# Side-chain changes in a minibinder against a Tol-Pal-associated thioesterase

The starting design is an 80-residue minibinder that lays its fourth strand alongside a strand of its target, the Tol-Pal system-associated acyl-CoA thioesterase of Alphaproteobacteria. All structures and effects on binding described here are computed, not measured.

Target sequence: MTSPPHVFPVTVYYEDTDMGGIVYHANYLKYIERARSAWVRDMGIDQNVLRDTEGLIFAVRRVEADYLGPARLDDALTVETSTLALTGARLVMAQKVLRGADVIFTAQVTVACLTLAGRPVKLPARLRTAL

Starting design: GEVLKEIEIEGFSVRIEKDEANSNNAEASLLFRNKDGRLVRDVRFLYLPEDFDGESFIDEKIVEAMLEEAVETAKELAAQ

Backbone hydrogen bonds pair binder Val40, Asp42, Arg44 and Leu46 with target Tyr67, Ala65, Val63 and Arg61, respectively. At one end of this ladder, binder Leu39 rests against target His25 and Tyr67. At the other, a binder loop carrying Leu48, Glu50 and Asp51 meets target Arg61, Leu114 and Pro120. Glu69, on the binder's helix, forms a salt bridge with target Arg62.

Every mutation is in the binder, and each mutant is built from and compared with the incumbent, the best design so far.

## 1. Arg44 to Leu and Asp51 to Glu

Changing Arg44 to Leu and Asp51 to Glu is predicted to weaken binding greatly. In the incumbent, Arg44 lies against target Leu29 and Asp51 forms a salt bridge with target Arg61. The mutant cannot be placed reliably, and this comparison does not separate the two mutations.

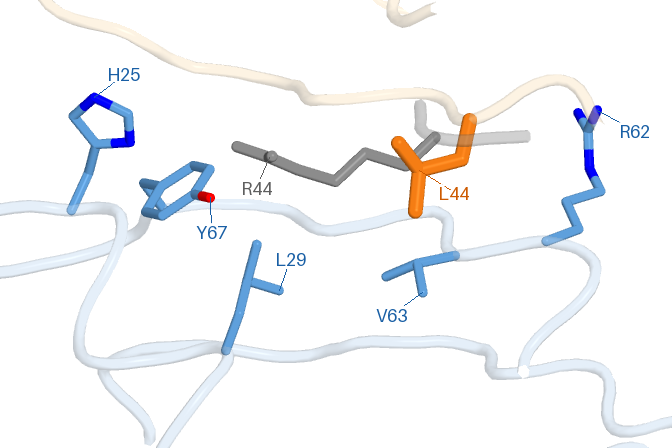
Arg44 to Leu, overlaid on the incumbent's pose, with the old side chain gray, the new one orange and target His25, Leu29, Arg62, Val63 and Tyr67 blue. These views use one predicted model apiece and draw its polar contacts as dashes; the description keeps to bonds found in a majority of the models.

## 2. Leu39 to Asn and Val40 to Leu

With Leu39 to Asn and Val40 to Leu, predicted binding is much weaker. Asn39 still touches target His25 and Tyr67 and adds a hydrogen bond to the histidine, while Leu40 keeps the backbone pairing. A polar amide may suit these rings less than leucine does, or the strand may miss valine's preference for extended structure.

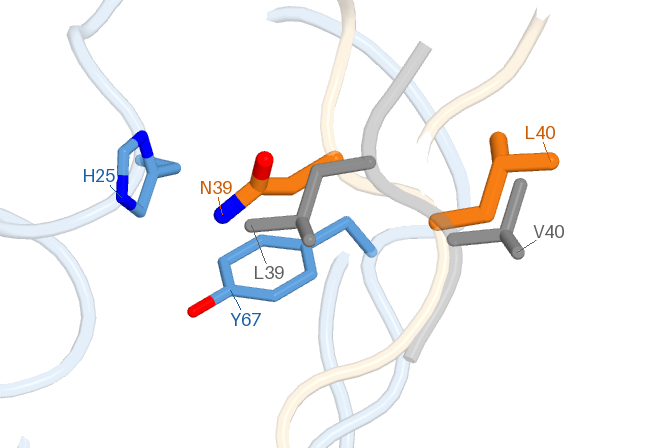
Leu39 to Asn and Val40 to Leu, beside target His25 and Tyr67.

## 3. Arg44 to Leu

Arg44 to Leu alone is predicted to diminish binding sharply. Arginine contacts target Leu29 and pairs through its backbone with target Val63, whereas the mutant has no dependable binding arrangement. This mutation is therefore enough to cause a large loss without any change at binder Asp51.

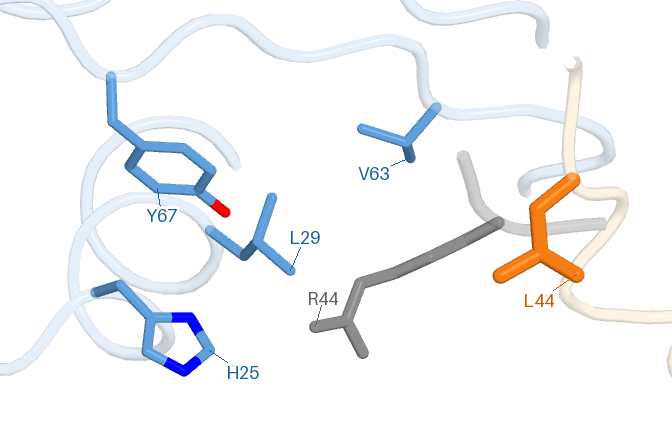
Arg44 to Leu, with target His25, Leu29, Val63 and Tyr67.

## 4. Val43 to Tyr

Mutating Val43 to Tyr makes predicted binding far weaker. Valine sits against target Glu64, but the tyrosine's contacts are unknown because the mutant's position is uncertain. A large aromatic ring may be hard to accommodate where a compact, strand-favoring residue fits.

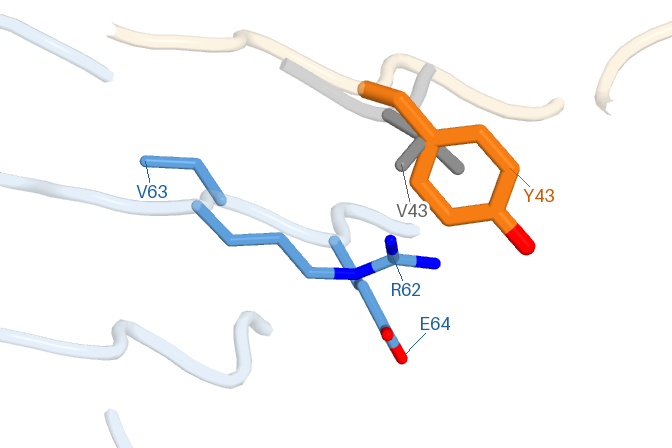
Val43 to Tyr, near target Arg62, Val63 and Glu64.

## 5. Phe45 to Leu and Leu46 to Met

Together, Phe45 to Leu and Leu46 to Met are predicted to strengthen binding, and this mutant becomes the incumbent. Leu45 retains the contact with target Arg62. Met46 stays against target Arg61, gains a further backbone hydrogen bond to it, and touches target Ala59 instead of Val60. Flexible, unbranched methionine may follow this surface more closely, although neither mutation can be credited individually.

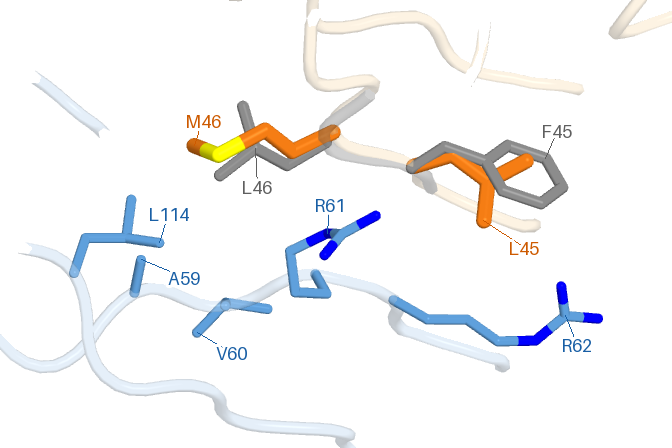
Phe45 to Leu and Leu46 to Met, with target Ala59, Val60, Arg61, Arg62 and Leu114.

## 6. Arg44 to Leu

In the new incumbent, Arg44 to Leu again leaves predicted binding much weaker. This time the leucine can be placed: it preserves the backbone bond to target Val63 and rests on target Leu29 and Val63. These reasonable-looking hydrophobic contacts do not explain the loss.

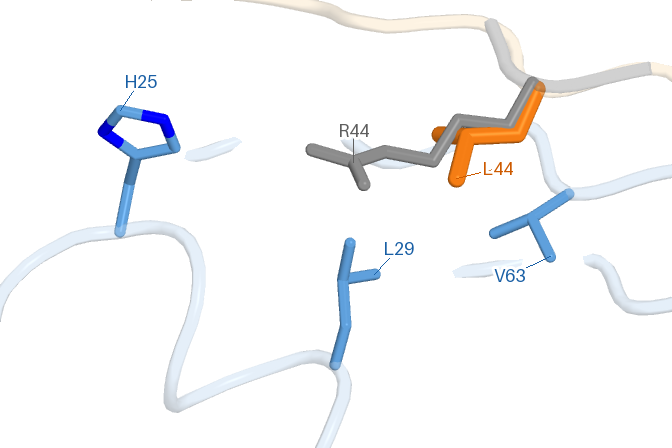
Arg44 to Leu, beside target His25, Leu29 and Val63.

## 7. Arg41 to Gln and Leu48 to Val

The combination of Arg41 to Gln and Leu48 to Val is predicted to weaken binding severely. Arg41 forms salt bridges with target Glu64 and Asp66, and Leu48 lies on target Arg61 and Pro120. No trustworthy complex emerges for the mutant. Loss of the positive charge, valine's shorter reach or both could be responsible.

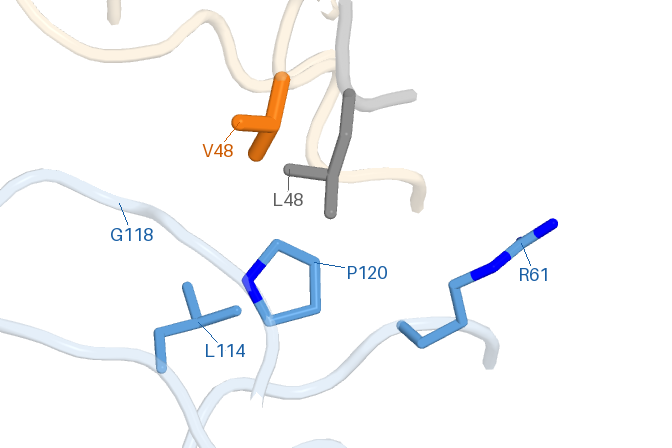
Leu48 to Val, among target Arg61, Leu114, Gly118 and Pro120.

## 8. Arg44 to Lys and Glu50 to Lys

After Arg44 to Lys and Glu50 to Lys, predicted binding is far weaker. Lys44 reproduces arginine's contacts, but Lys50 gives up a glancing contact with target Pro120. Binder Leu48 also loses target Arg61 and Pro120, and binder Asp51 loses its salt bridge. Charge reversal near target Arg61 may displace the loop, though an effect of Lys44 is not excluded.

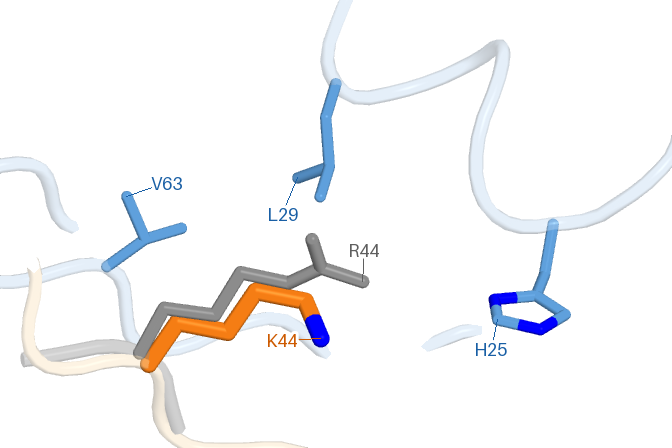
Arg44 to Lys, with target His25, Leu29 and Val63.

## 9. Asp42 to Val

Asp42 to Val is predicted to boost binding greatly and is carried forward. Valine keeps the backbone bond to target Ala65 and the packing against target Tyr67. Aspartate's hydrogen bond to that tyrosine disappears, as does the contact between binder Arg44 and target Leu29. Valine probably suits both the strand and the aromatic ring, whereas a carboxylate may cost more to strip of water than its hydrogen bond repays.

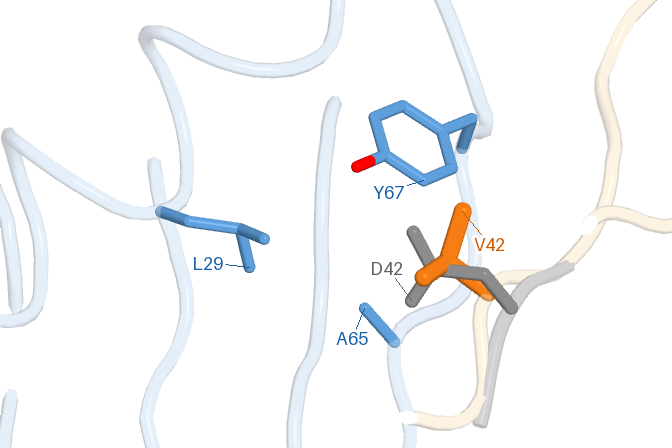
Asp42 to Val, near target Leu29, Ala65 and Tyr67.

## 10. Arg41 to Val

Changing Arg41 to Val is predicted to diminish binding substantially. Arginine both touches and forms salt bridges with target Glu64 and Asp66, and without it the binder finds no convincing placement. This single mutation suggests that the acidic patch needs a long, positive side chain, for which valine's strand preference is no substitute.

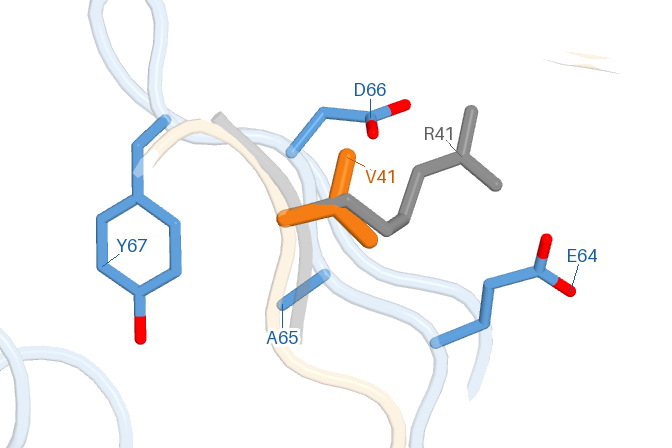
Arg41 to Val, overlaid on the incumbent's pose, with target Glu64, Ala65, Asp66 and Tyr67.

## 11. Leu45 to Tyr

With Leu45 to Tyr, predicted binding is much weaker. Tyrosine still meets target Arg62, but binder Met46 loses target Ala59 and binder Leu48 loses target Pro120. Meanwhile, binder Arg44 and Pro49 gain contacts with target Leu29 and Gly118, respectively. The larger side chain may shift the strand and loop into a poorer fit.

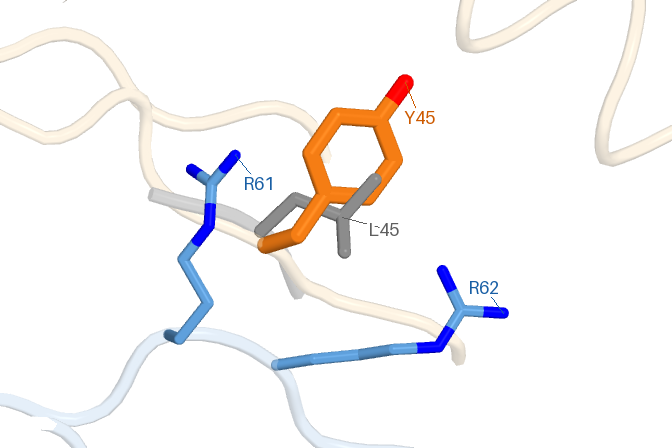
Leu45 to Tyr, beside target Arg61 and Arg62.

## 12. Met46 to Asp

Met46 to Asp is predicted to weaken binding greatly. Aspartate maintains the backbone bonds and packing with target Arg61, but forms no salt bridge with it and no longer reaches target Ala59. Despite the neighboring positive charge, this site appears to prefer a long nonpolar side chain.

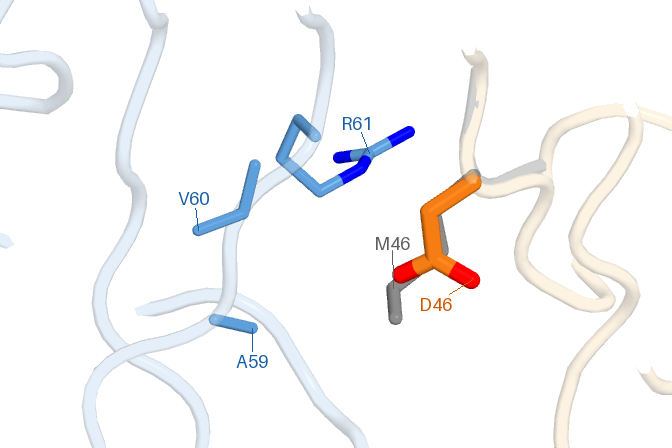
Met46 to Asp, with target Ala59, Val60 and Arg61.

## 13. Val42 to Asp and Met46 to Leu

Returning Val42 to Asp and Met46 to Leu makes predicted binding far weaker. Asp42 recovers its hydrogen bond to target Tyr67, and binder Arg44 again touches target Leu29. Leu46 misses target Ala59, and binder Leu48 loses target Leu114. The outcome agrees with the preference for valine in mutant 9, although both reversions may contribute.

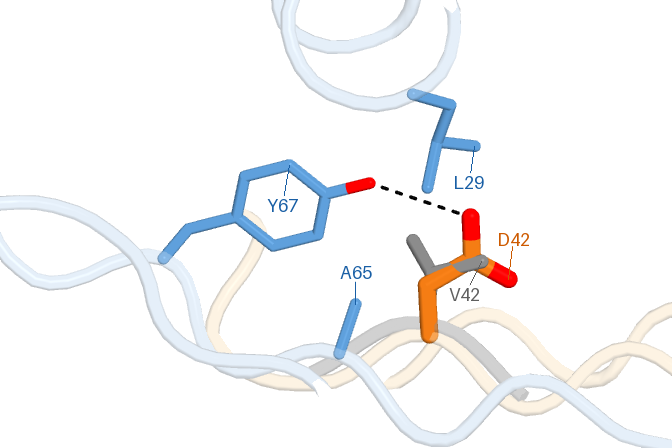
Val42 to Asp, near target Leu29, Ala65 and Tyr67.

## 14. Arg44 to Gln

Arg44 to Gln leaves predicted binding essentially unchanged, so the incumbent keeps arginine. Both residues engage the target only through the backbone bond to its Val63. A positive charge thus seems dispensable here, at least with binder Val42 present and a long polar replacement.

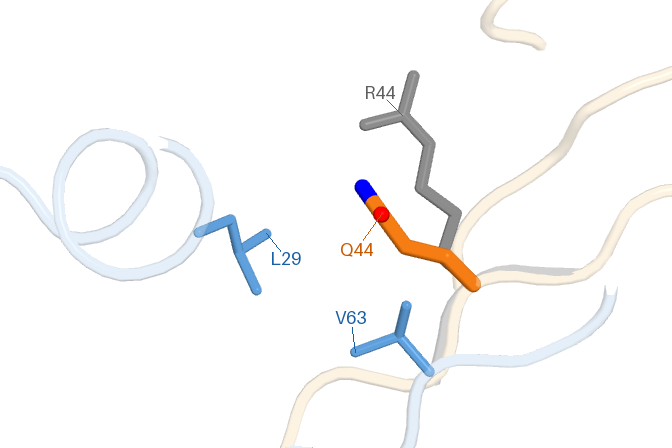
Arg44 to Gln, beside target Leu29 and Val63.

## 15. Arg44 to Ile and Asp51 to Gln

Pairing Arg44 to Ile with Asp51 to Gln is predicted to diminish binding sharply. The modelled complex is too uncertain to assign contacts, but neutral glutamine cannot replace aspartate's salt bridge to target Arg61. Isoleucine may also share leucine's disadvantage at position 44, and the two effects cannot be separated.

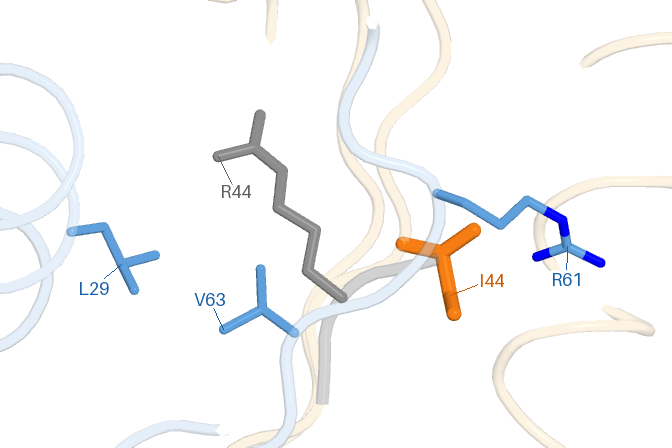
Arg44 to Ile, with target Leu29, Arg61 and Val63.

## 16. Val43 to Pro and Glu50 to Ser

For Val43 to Pro with Glu50 to Ser, predicted binding is much weaker. In the incumbent, Val43 only grazes target Arg62, Val63 and Glu64, while Glu50 rests on target Pro120. The mutant has no well-defined placement. Proline lacks a backbone amide hydrogen and may distort the pairing strand, though the loop mutation could also matter.

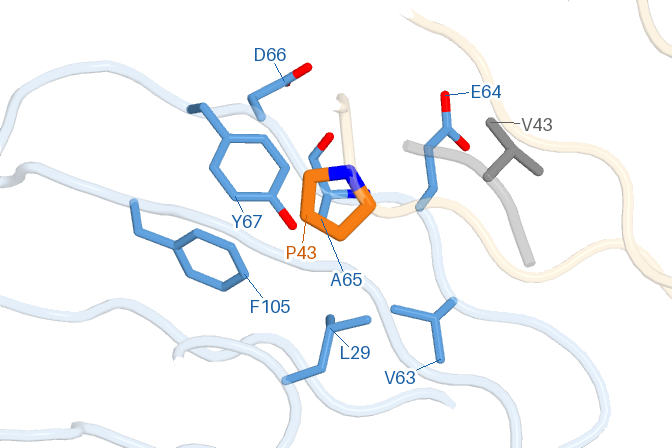
Val43 to Pro, overlaid on the incumbent's pose, with target Leu29, Val63 through Tyr67, and Phe105.

## 17. Leu39 to Ile

Leu39 to Ile has little effect on predicted binding and is not retained. Isoleucine lies against target His25 and Tyr67 just as leucine does, suggesting that these rings accept either branching pattern in a nonpolar side chain of this size.

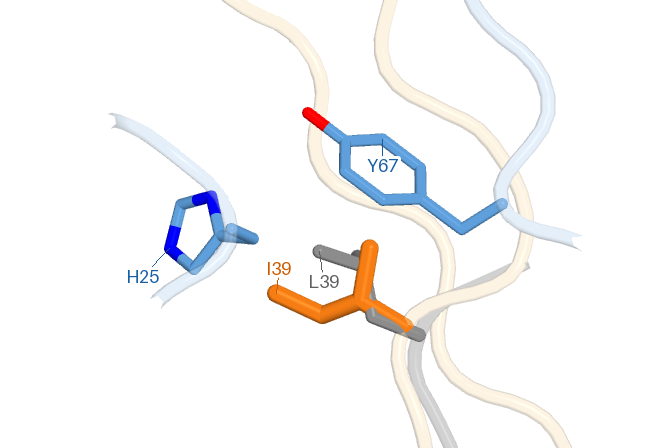
Leu39 to Ile, beside target His25 and Tyr67.

## 18. Arg44 to Tyr and Glu76 to Met

Arg44 to Tyr and Glu76 to Met are jointly predicted to weaken binding severely. Methionine removes a negative charge on the binder's helix near target Glu64, which might be expected to help, yet the mutant cannot be positioned with confidence. A bulky ring may disturb the pairing with target Val63, but neither mutation is tested alone.

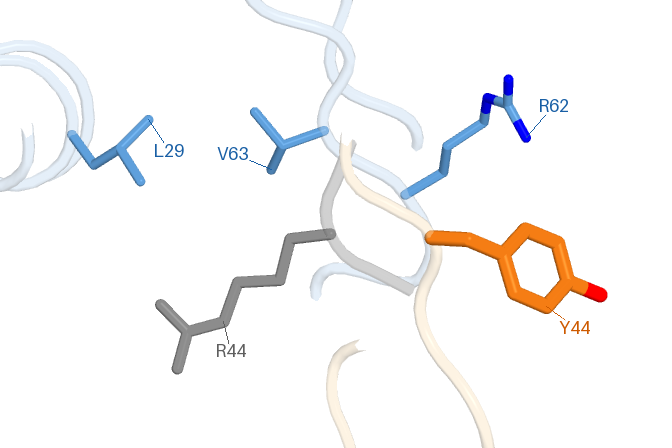
Arg44 to Tyr, overlaid on the incumbent's pose, with target Leu29, Arg62 and Val63.

## 19. Glu76 to Asp

With Glu76 to Asp, predicted binding is about the same, and the incumbent stands. The shorter side chain no longer sits close to the like charge of target Glu64, while binder Arg41 loses its packing against target Asp66. Either the repulsion is minor or these changes may offset each other.

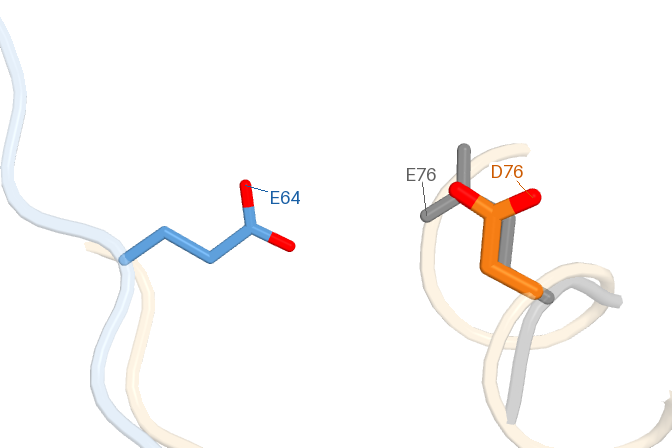
Glu76 to Asp, with target Glu64.

## The final design and what the target favors

The best design overall is mutant 9, which carries Asp42 to Val, Phe45 to Leu and Leu46 to Met. Its interface is modelled with confidence, and its predicted binding is far stronger than that of the starting design.

Final design: GEVLKEIEIEGFSVRIEKDEANSNNAEASLLFRNKDGRLVRVVRLMYLPEDFDGESFIDEKIVEAMLEEAVETAKELAAQ

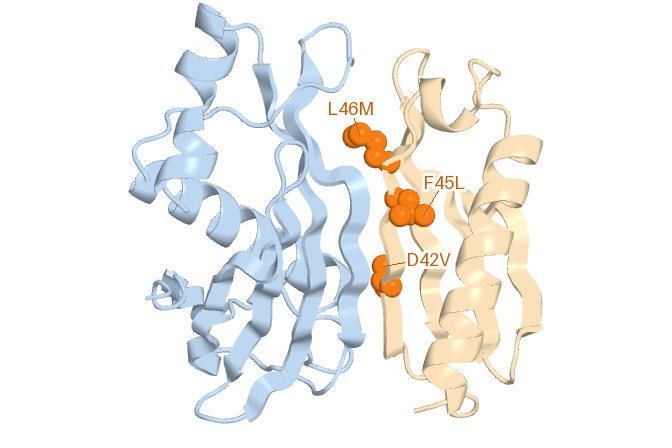
The final complex, with the target pale blue, the binder pale orange and the changed side chains Val42, Leu45 and Met46 as orange spheres.

The predictions favor a binder strand whose positions 40, 42, 44 and 46 pair with the target backbone from Tyr67 to Arg61. Along it, they favor nonpolar side chains of moderate size, most clearly valine at position 42 against target Tyr67. Leucine at 45, on target Arg62, and methionine at 46, reaching target Ala59, are favored as a pair. Leucine or isoleucine at 39 covers target His25 and Tyr67, while Leu48 covers target Leu114 and Pro120 at the other end.

Complementary charges surround this packing. Binder Arg41, facing target Glu64 and Asp66, has the most direct support. Binder Asp51 and Glu69 meet target Arg61 and Arg62, although neither is tested in isolation. At binder position 44, the predictions accept arginine or glutamine, both long and polar.

The predictions disfavor aspartate at binder positions 42 and 46, tyrosine at 43 and 45, leucine at 44 and loss of the arginine at 41. Evidence from double mutants, which is less direct, also argues against proline within the strand and a positive charge at position 50.